# Nanobody design against a cyanobacterial DUF4377 protein

The chemical problem at this site is that greasy and acidic groups lie side by side. The target, a DUF4377 domain-containing protein from Cyanophyceae, presents strands and a neighbouring loop in which aliphatic side chains mix with carboxylates and small polar groups. A binder has to cover such a surface without cutting polar groups off from water and leaving them unpaired. All structures and binding outcomes described here come from computation, and none is measured.

Target sequence: MLSALLGLGTVAIAACTAPEESAETSPDAEIVTLYVGPEKVECVGVAPQQCLQVRYSLADEYELFYSSINGFNYEPGYEYELIVQKTPVENPPADASSIEWTLVDVGSQTPAETNP

Starting nanobody (VHH): QVQLQESGGGTVQPGGSLKLSCSAAPEIASRLKIMGWFRQAPGQEREFVAGILRSGGFTYYADSVKGRFTISRDNAMNAVYLQMNSVKAEDTAVYYCAAAERVGRVSRPEDYDYWGQGTQVTVSS

A model of the two together, with the target as the first chain:
Amino acid sequence: MLSALLGLGTVAIAACTAPEESAETSPDAEIVTLYVGPEKVECVGVAPQQCLQVRYSLADEYELFYSSINGFNYEPGYEYELIVQKTPVENPPADASSIEWTLVDVGSQTPAETNP
Amino acid sequence: QVQLQESGGGTVQPGGSLKLSCSAAPEIASRLKIMGWFRQAPGQEREFVAGILRSGGFTYYADSVKGRFTISRDNAMNAVYLQMNSVKAEDTAVYYCAAAERVGRVSRPEDYDYWGQGTQVTVSS
Repeated sequence: MLSALLGLGTVAIAACTAPEESAETSPDAEIVTLYVGPEKVECVGVAPQQCLQVRYSLADEYELFYSSINGFNYEPGYEYELIVQKTPVENPPADASSIEWTLVDVGSQTPAETNP
Repeated sequence: QVQLQESGGGTVQPGGSLKLSCSAAPEIASRLKIMGWFRQAPGQEREFVAGILRSGGFTYYADSVKGRFTISRDNAMNAVYLQMNSVKAEDTAVYYCAAAERVGRVSRPEDYDYWGQGTQVTVSS
């Protein structure tokens, strides 16, 4: 009797779909430039979290950004200029954002200057 | 002189197909962030049809054309295309190519910097 059925465990790697390409369903989309600062700060949204600091113009001061930006791989220590898509969320859940933010392009990513 | 040039308009039967083309002049093409199509029927406001971003593969459609029209682009030719399938009488309009160097709202005509002269599409049995 041959009984060597050592099954290799199947690693189910979830296929990551890039949802940014499917944004064609919303003619209400708006494309904006978003400037992101080099540090997250503590904030309280739905729960305690770390917030991006953003500004919508170089003339503005940074403000807290409680949302996430789909497709954006944030790294601390950089100042970013992002091109992002804002899409309204239909019937958002209570206490959820009414805006979905999606990265279109990284316009610039510049190391923040640090003095030793 | 002409910065956006449409072509491909004409008469088509209901349920038929038509493909519109729009070329951007070389002197503006590299600055464009979005190209797209609007349409205007007599007595109506100009309405958004479809748009495509230069990067990221993002496309946008008015609800009235979603699933029937497809926008695409050819980077080598600085051109965009609108494939119109399953056309209906309400698709009859002048179709305008539009483009912008910076885009706010995708469906807002006031946010577009360049406009073609328009090409007539008539859906008639």

Residues are numbered sequentially along each chain, with no antibody numbering scheme. Edits are always in the binder, and each round is built on and compared with the current lead. At first that is the starting nanobody, which cannot be placed on the target with confidence.

Round 1. With Tyr60→Glu/Gly104→Ile/Arg105→Asn, the design ranks lower, and the edits are dropped. Neither version has a reliable binding mode, so there are no contacts to compare. Adding a carboxylate in CDR2 and removing a positive charge from CDR3 could be unhelpful against an acidic target, but that is an inference from charge alone.

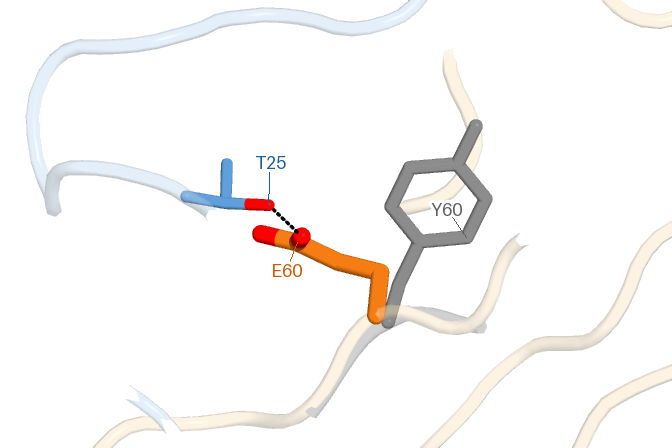
Tyr60→Glu and target Thr25, with the old binder laid onto the new pose; close-ups show the old side chain in gray, the new one in orange and target residues in blue. In every panel, a dashed line is a polar contact in that particular model; only those that persist from model to model count as bonds in the text.

Round 2. Phe58→Tyr/Gly104→Ser comes out behind in the prediction and is not kept. Each edit adds a hydroxyl, one on a CDR2 ring and one where CDR3 had a flexible glycine. The nanobody's placement stays uncertain, and no contact explains the result.

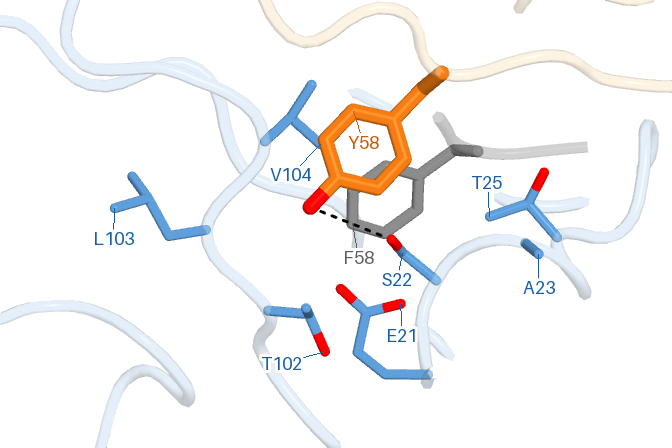
Phe58→Tyr with target Glu21 to Ala23, Thr25 and Thr102 to Val104.

Round 3. Phe58→Thr alone gives weaker predicted binding, so the starting design remains the current lead. A large aromatic side chain becomes a small, branched, polar one. The loss belongs to this edit, but without a dependable pose its cause is unknown.

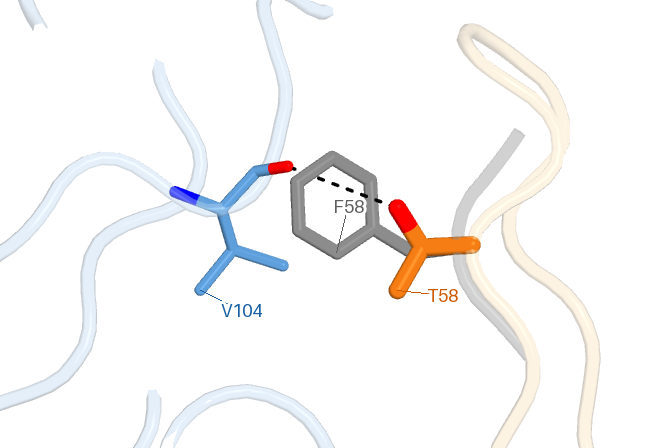
Phe58→Thr and target Val104, with the old binder laid onto the new pose.

Round 4. For Leu53→Gly/Gly104→Asp/Arg105→Lys, computed binding goes down, and the set is discarded. CDR2 loses a hydrophobic side chain, while CDR3 gains an acid and exchanges one basic residue for another. The complex is still poorly defined, leaving no way to separate these effects.

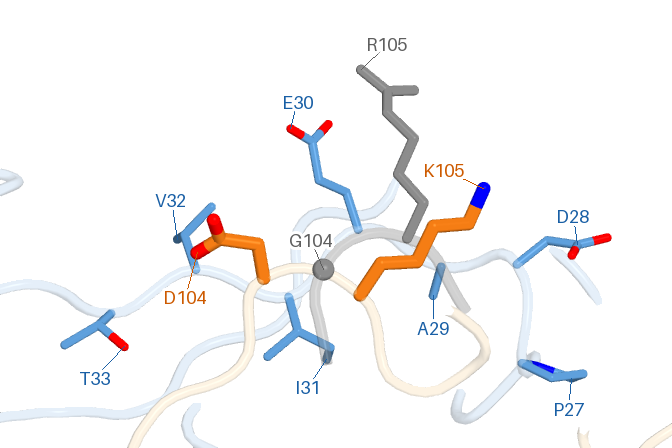
Gly104→Asp/Arg105→Lys with the target stretch from Pro27 to Thr33.

Round 5. Phe58→His/Thr59→Leu/Val106→Tyr has lower predicted affinity and is set aside. The CDR2 ring becomes smaller and more polar, its neighbour becomes greasier, and CDR3 takes on a bulky aromatic. Once more, no trustworthy interface is available to interpret.

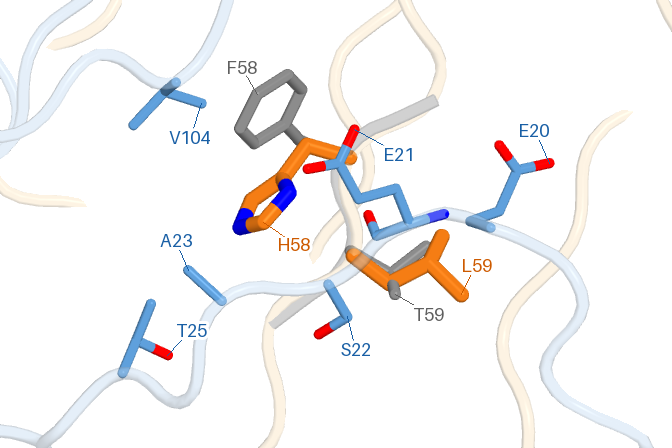
Phe58→His/Thr59→Leu with target Glu20 to Ala23, Thr25 and Val104, the old binder laid onto the new pose.

Round 6. The variant Thr59→Arg/Val103→Ile/Gly104→Ser ranks lower, leaving the current lead unchanged. An extra positive charge might be expected to suit an acidic target, yet this combination does not settle the nanobody into a definite position. The structures offer no explanation for the drop.

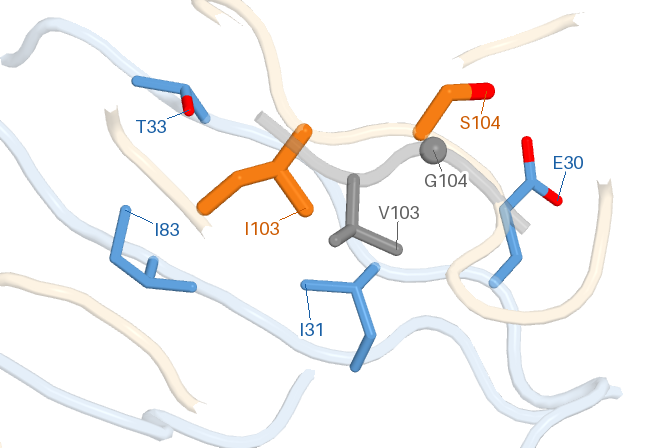
Val103→Ile/Gly104→Ser with target Glu30, Ile31, Thr33 and Ile83.

Round 7. Leu53→Tyr/Gly57→Leu comes out ahead in the prediction and becomes the current lead. A defined pose now appears. In CDR2, Tyr53 lies against target Ile83, Val104 and Asp105 and forms a hydrogen bond to that aspartate. Tyrosine suits such a mixed patch, with a ring to cover aliphatic groups and a hydroxyl that can pair with an acid. Binder Leu57 makes no consistent contact. This points toward Tyr53, although the edits arrive together and Leu57 could act through the shape of the loop.

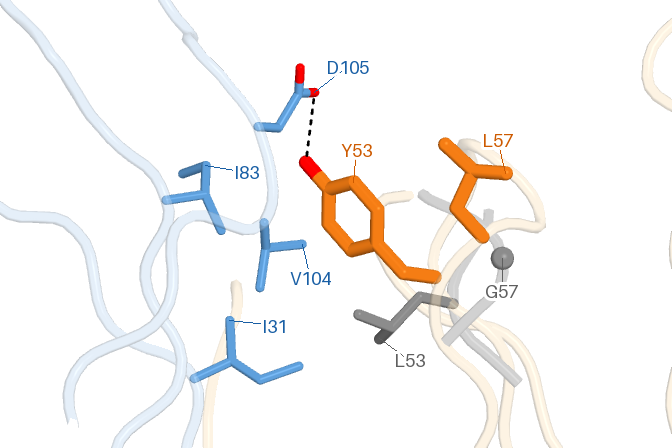
Leu53→Tyr/Gly57→Leu with target Ile31, Ile83, Val104 and Asp105.

Round 8. After Ser55→His/Tyr60→Phe, predicted binding is far weaker, and neither edit is kept. In the current lead, binder Ser55 has no regular partner, whereas Tyr60 rests on target Ala29 and Ile31 and hydrogen-bonds to Gln85. The variant loses its defined pose. Phenylalanine retains the ring but lacks the hydroxyl, so loss of the Gln85 bond is a plausible cause, though this pair of edits cannot prove it.

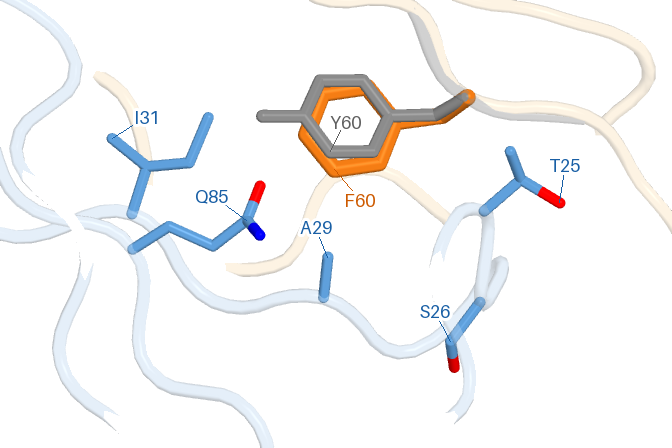
Tyr60→Phe with target Thr25, Ser26, Ala29, Ile31 and Gln85, the variant laid onto the earlier design's pose.

Round 9. Lys33→Arg/Ser55→His/Gly104→Ser raises predicted affinity, and all three edits pass into the current lead. In CDR1, Lys33 had no stable contact, but Arg33 forms a salt bridge with target Glu81 and sits against Gly107, hydrogen-bonding to its backbone. Arginine's broad guanidinium group is well suited to serving an acid and a carbonyl at once. Binder His55 now touches target Asp105, and binder Ser104 keeps the backbone-to-backbone hydrogen bond that glycine made with target Ile31.

The pose also shifts. Binder Phe58 and Thr59 reach target Thr25, the latter through a backbone hydrogen bond. Binder Tyr60 leaves target Ala29 and Ile31 and picks up Ser26, while Tyr53 loses its hydrogen bond to target Asp105. No single edit can take the credit. Still, His55 is tolerated here, which adds to the suspicion on Tyr60→Phe in round 8.

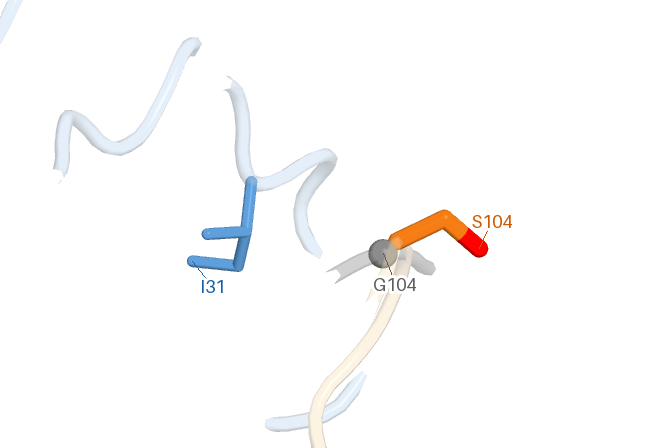
Gly104→Ser with target Ile31.

Round 10. Computed binding falls sharply with Gly56→Asp/Tyr60→Asp/Arg105→Leu, which is not carried forward. Binder Gly56 had no consistent contact, but Tyr60 lay along target Thr25, Ser26 and Pro27 while bonding to Gln85. Binder Arg105 leaned on target Asp28 and hydrogen-bonded to its backbone. The variant can no longer be placed reliably. It removes both of these side chains and becomes considerably more negative, and either change could hurt at an acidic site.

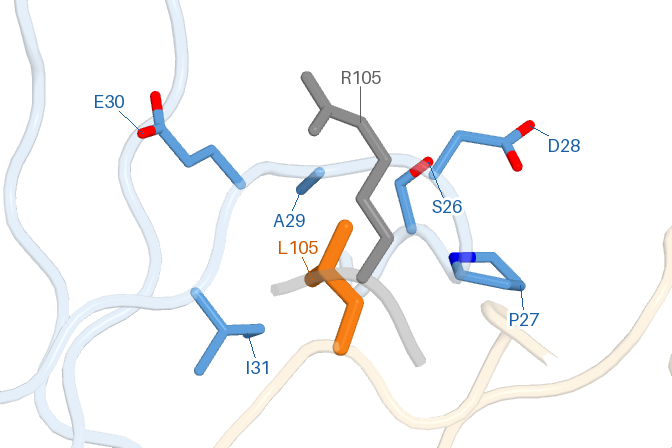
Arg105→Leu with target Ser26 to Ile31, the variant laid onto the earlier design's pose.

Round 11. Tyr53→His ranks lower, so tyrosine stays. Histidine still meets target Val104 and Asp105 but no longer reaches Ile83. Elsewhere, binder Tyr60 loses its hydrogen bond to target Gln85, and new contacts from binder Phe58 to target Leu103 and from binder Arg105 to target Glu30 do not compensate. The smaller, more polar ring probably covers the aliphatic patch less well. Since Tyr53 has no hydrogen bond to Asp105 in the current lead, size and hydrophobic surface are the likelier distinction.

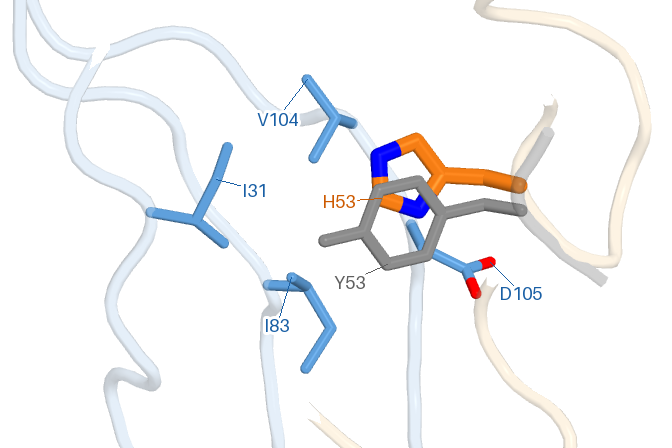
Tyr53→His with target Ile31, Ile83, Val104 and Asp105.

Round 12. Predicted affinity is lower for Arg105→Phe, and arginine is retained. The phenyl ring spreads across target Asp28, Ala29 and Glu30, but the hydrogen bond to the Asp28 backbone disappears. Touching more residues does not help here. A likely reason is that a nonpolar ring offers nothing to the flanking acids, whereas arginine brings hydrogen-bond donors and an opposite charge.

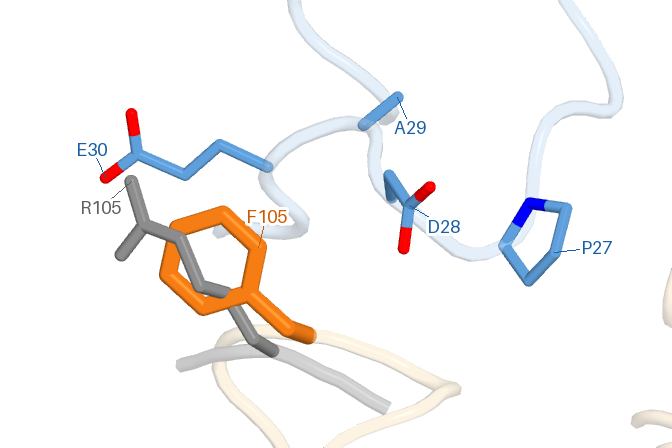
Arg105→Phe with target Pro27, Asp28, Ala29 and Glu30.

Round 13. Phe58→Ala/Thr59→Leu/Val106→Leu comes out far behind in the prediction and is dropped. Before the edits, binder Phe58 contacted target Thr25, Thr102 and Val104, and Thr59 made its backbone hydrogen bond to Thr25. Binder Val106 nestled against target Pro27 and Ile31, with a main-chain hydrogen bond to Pro27. Afterwards there is no well-defined complex. Both leucines replace β-branched residues, which favor extended backbones, so they may disturb the main-chain pairing. This round alone cannot distinguish that from the loss of the ring.

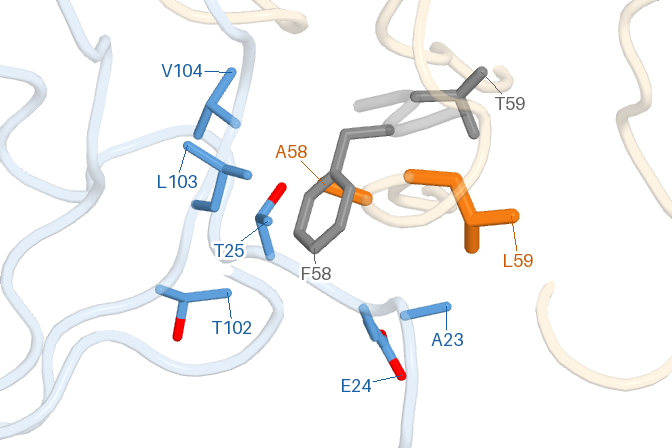
Phe58→Ala/Thr59→Leu with target Ala23 to Thr25 and Thr102 to Val104.

Round 14. With Thr59→Tyr/Tyr60→Asp/Ser107→Leu, predicted binding is much weaker, and the current lead stands. The pose becomes uncertain after changes to three residues that hold the target's loop. Binder Thr59 bonded to target Thr25, and Tyr60 covered Thr25 to Pro27. In CDR3, binder Ser107 fitted against target Pro27, hydrogen-bonding to its backbone through both main chain and side chain, and also bonded to Asp28. Leucine cannot replace that hydroxyl, nor aspartate the tyrosine ring, but their separate costs are unknown.

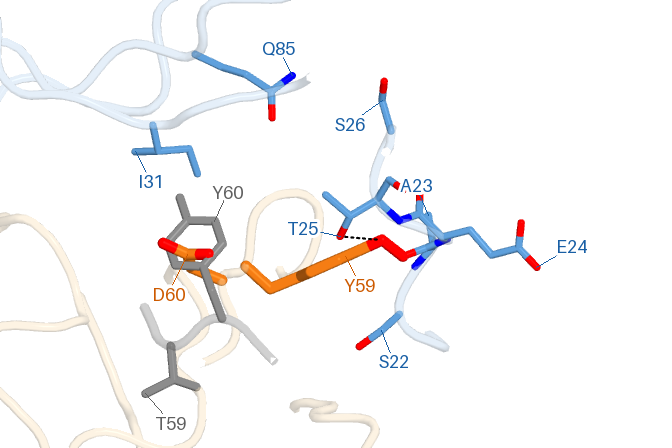
Thr59→Tyr/Tyr60→Asp with target Ser22 to Ser26, Ile31 and Gln85.

Round 15. His55→Asn/Ser107→Tyr ranks far lower and is also left out. Binder His55 had rested against target Asp105, and Ser107 had been closely bonded to target Pro27 and Asp28. No dependable pose survives. Tyrosine has a hydroxyl, but holds it much farther from the backbone than serine does. Together with round 14, this suggests that binder position 107 has little room, though neither round changes it alone.

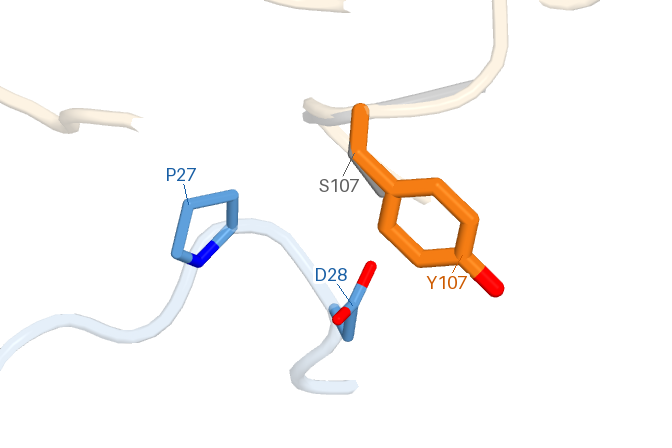
Ser107→Tyr with target Pro27 and Asp28, the variant laid onto the earlier design's pose.

Round 16. Phe58→Ala on its own makes computed binding go up, and the variant becomes the current lead. Alanine keeps the contact with target Val104 and gives up those with Thr25 and Thr102. The contacts do not explain the gain. Removing the ring may let CDR2 settle more comfortably, but threonine ranked lower in the starting design, so smaller is not always better here. The result does suggest that the large loss in round 13 involves Thr59→Leu, Val106→Leu or both.

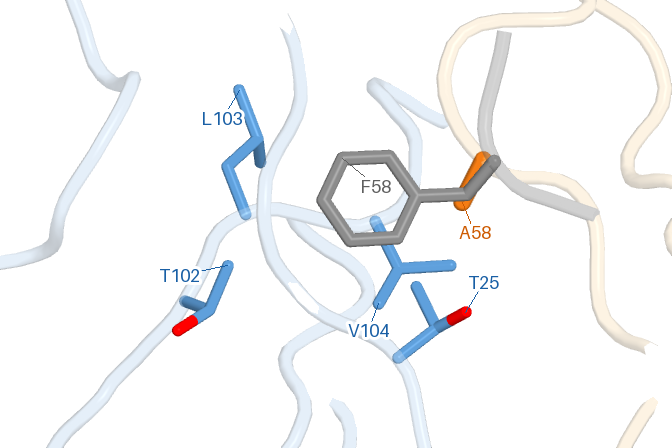
Phe58→Ala with target Thr25, Thr102, Leu103 and Val104.

The best design overall is the round 16 variant, carrying Lys33→Arg/Leu53→Tyr/Ser55→His/Gly57→Leu/Phe58→Ala/Gly104→Ser. It ranks far higher than the start, and its predicted interface is moderately confident.

Final sequence: QVQLQESGGGTVQPGGSLKLSCSAAPEIASRLRIMGWFRQAPGQEREFVAGIYRHGLATYYADSVKGRFTISRDNAMNAVYLQMNSVKAEDTAVYYCAAAERVSRVSRPEDYDYWGQGTQVTVSS

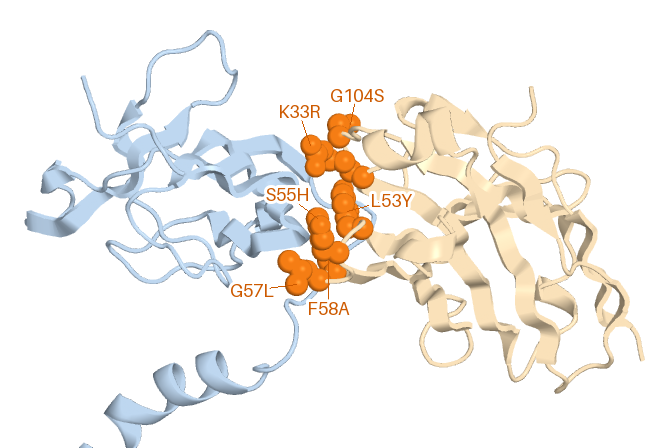
The whole final complex, with the target in pale blue, the binder in pale orange and the side chains that differ from the start as orange spheres.

On the target's strands, the predictions favor a large aromatic at binder position 53, where tyrosine covers target Ile83, Val104 and Asp105 and outranks histidine. Alanine is preferred to phenylalanine at binder position 58, beside target Val104. The nearby acids take basic or polar partners. In the final model, binder Arg33 and Arg102 form salt bridges with target Glu81, Arg33 also touches Ile83, and binder His55 hydrogen-bonds to target Asp105.

Along the target stretch from Thr25 to Ile31, the predictions favor preserving the backbone hydrogen bonds of binder Thr59, Ser104, Val106 and Ser107. Framework Phe48 adds cover for target Pro27. The preferred side chains are tyrosine at binder position 60, bonded to target Gln85, arginine at 105 beside target Asp28, and a small hydroxyl-bearing residue at 107. The changes to avoid are a nonpolar ring at binder position 105 and, on the weaker evidence of combined edits, added acids, replacement of Tyr60, and bulkier residues at 59, 106 or 107.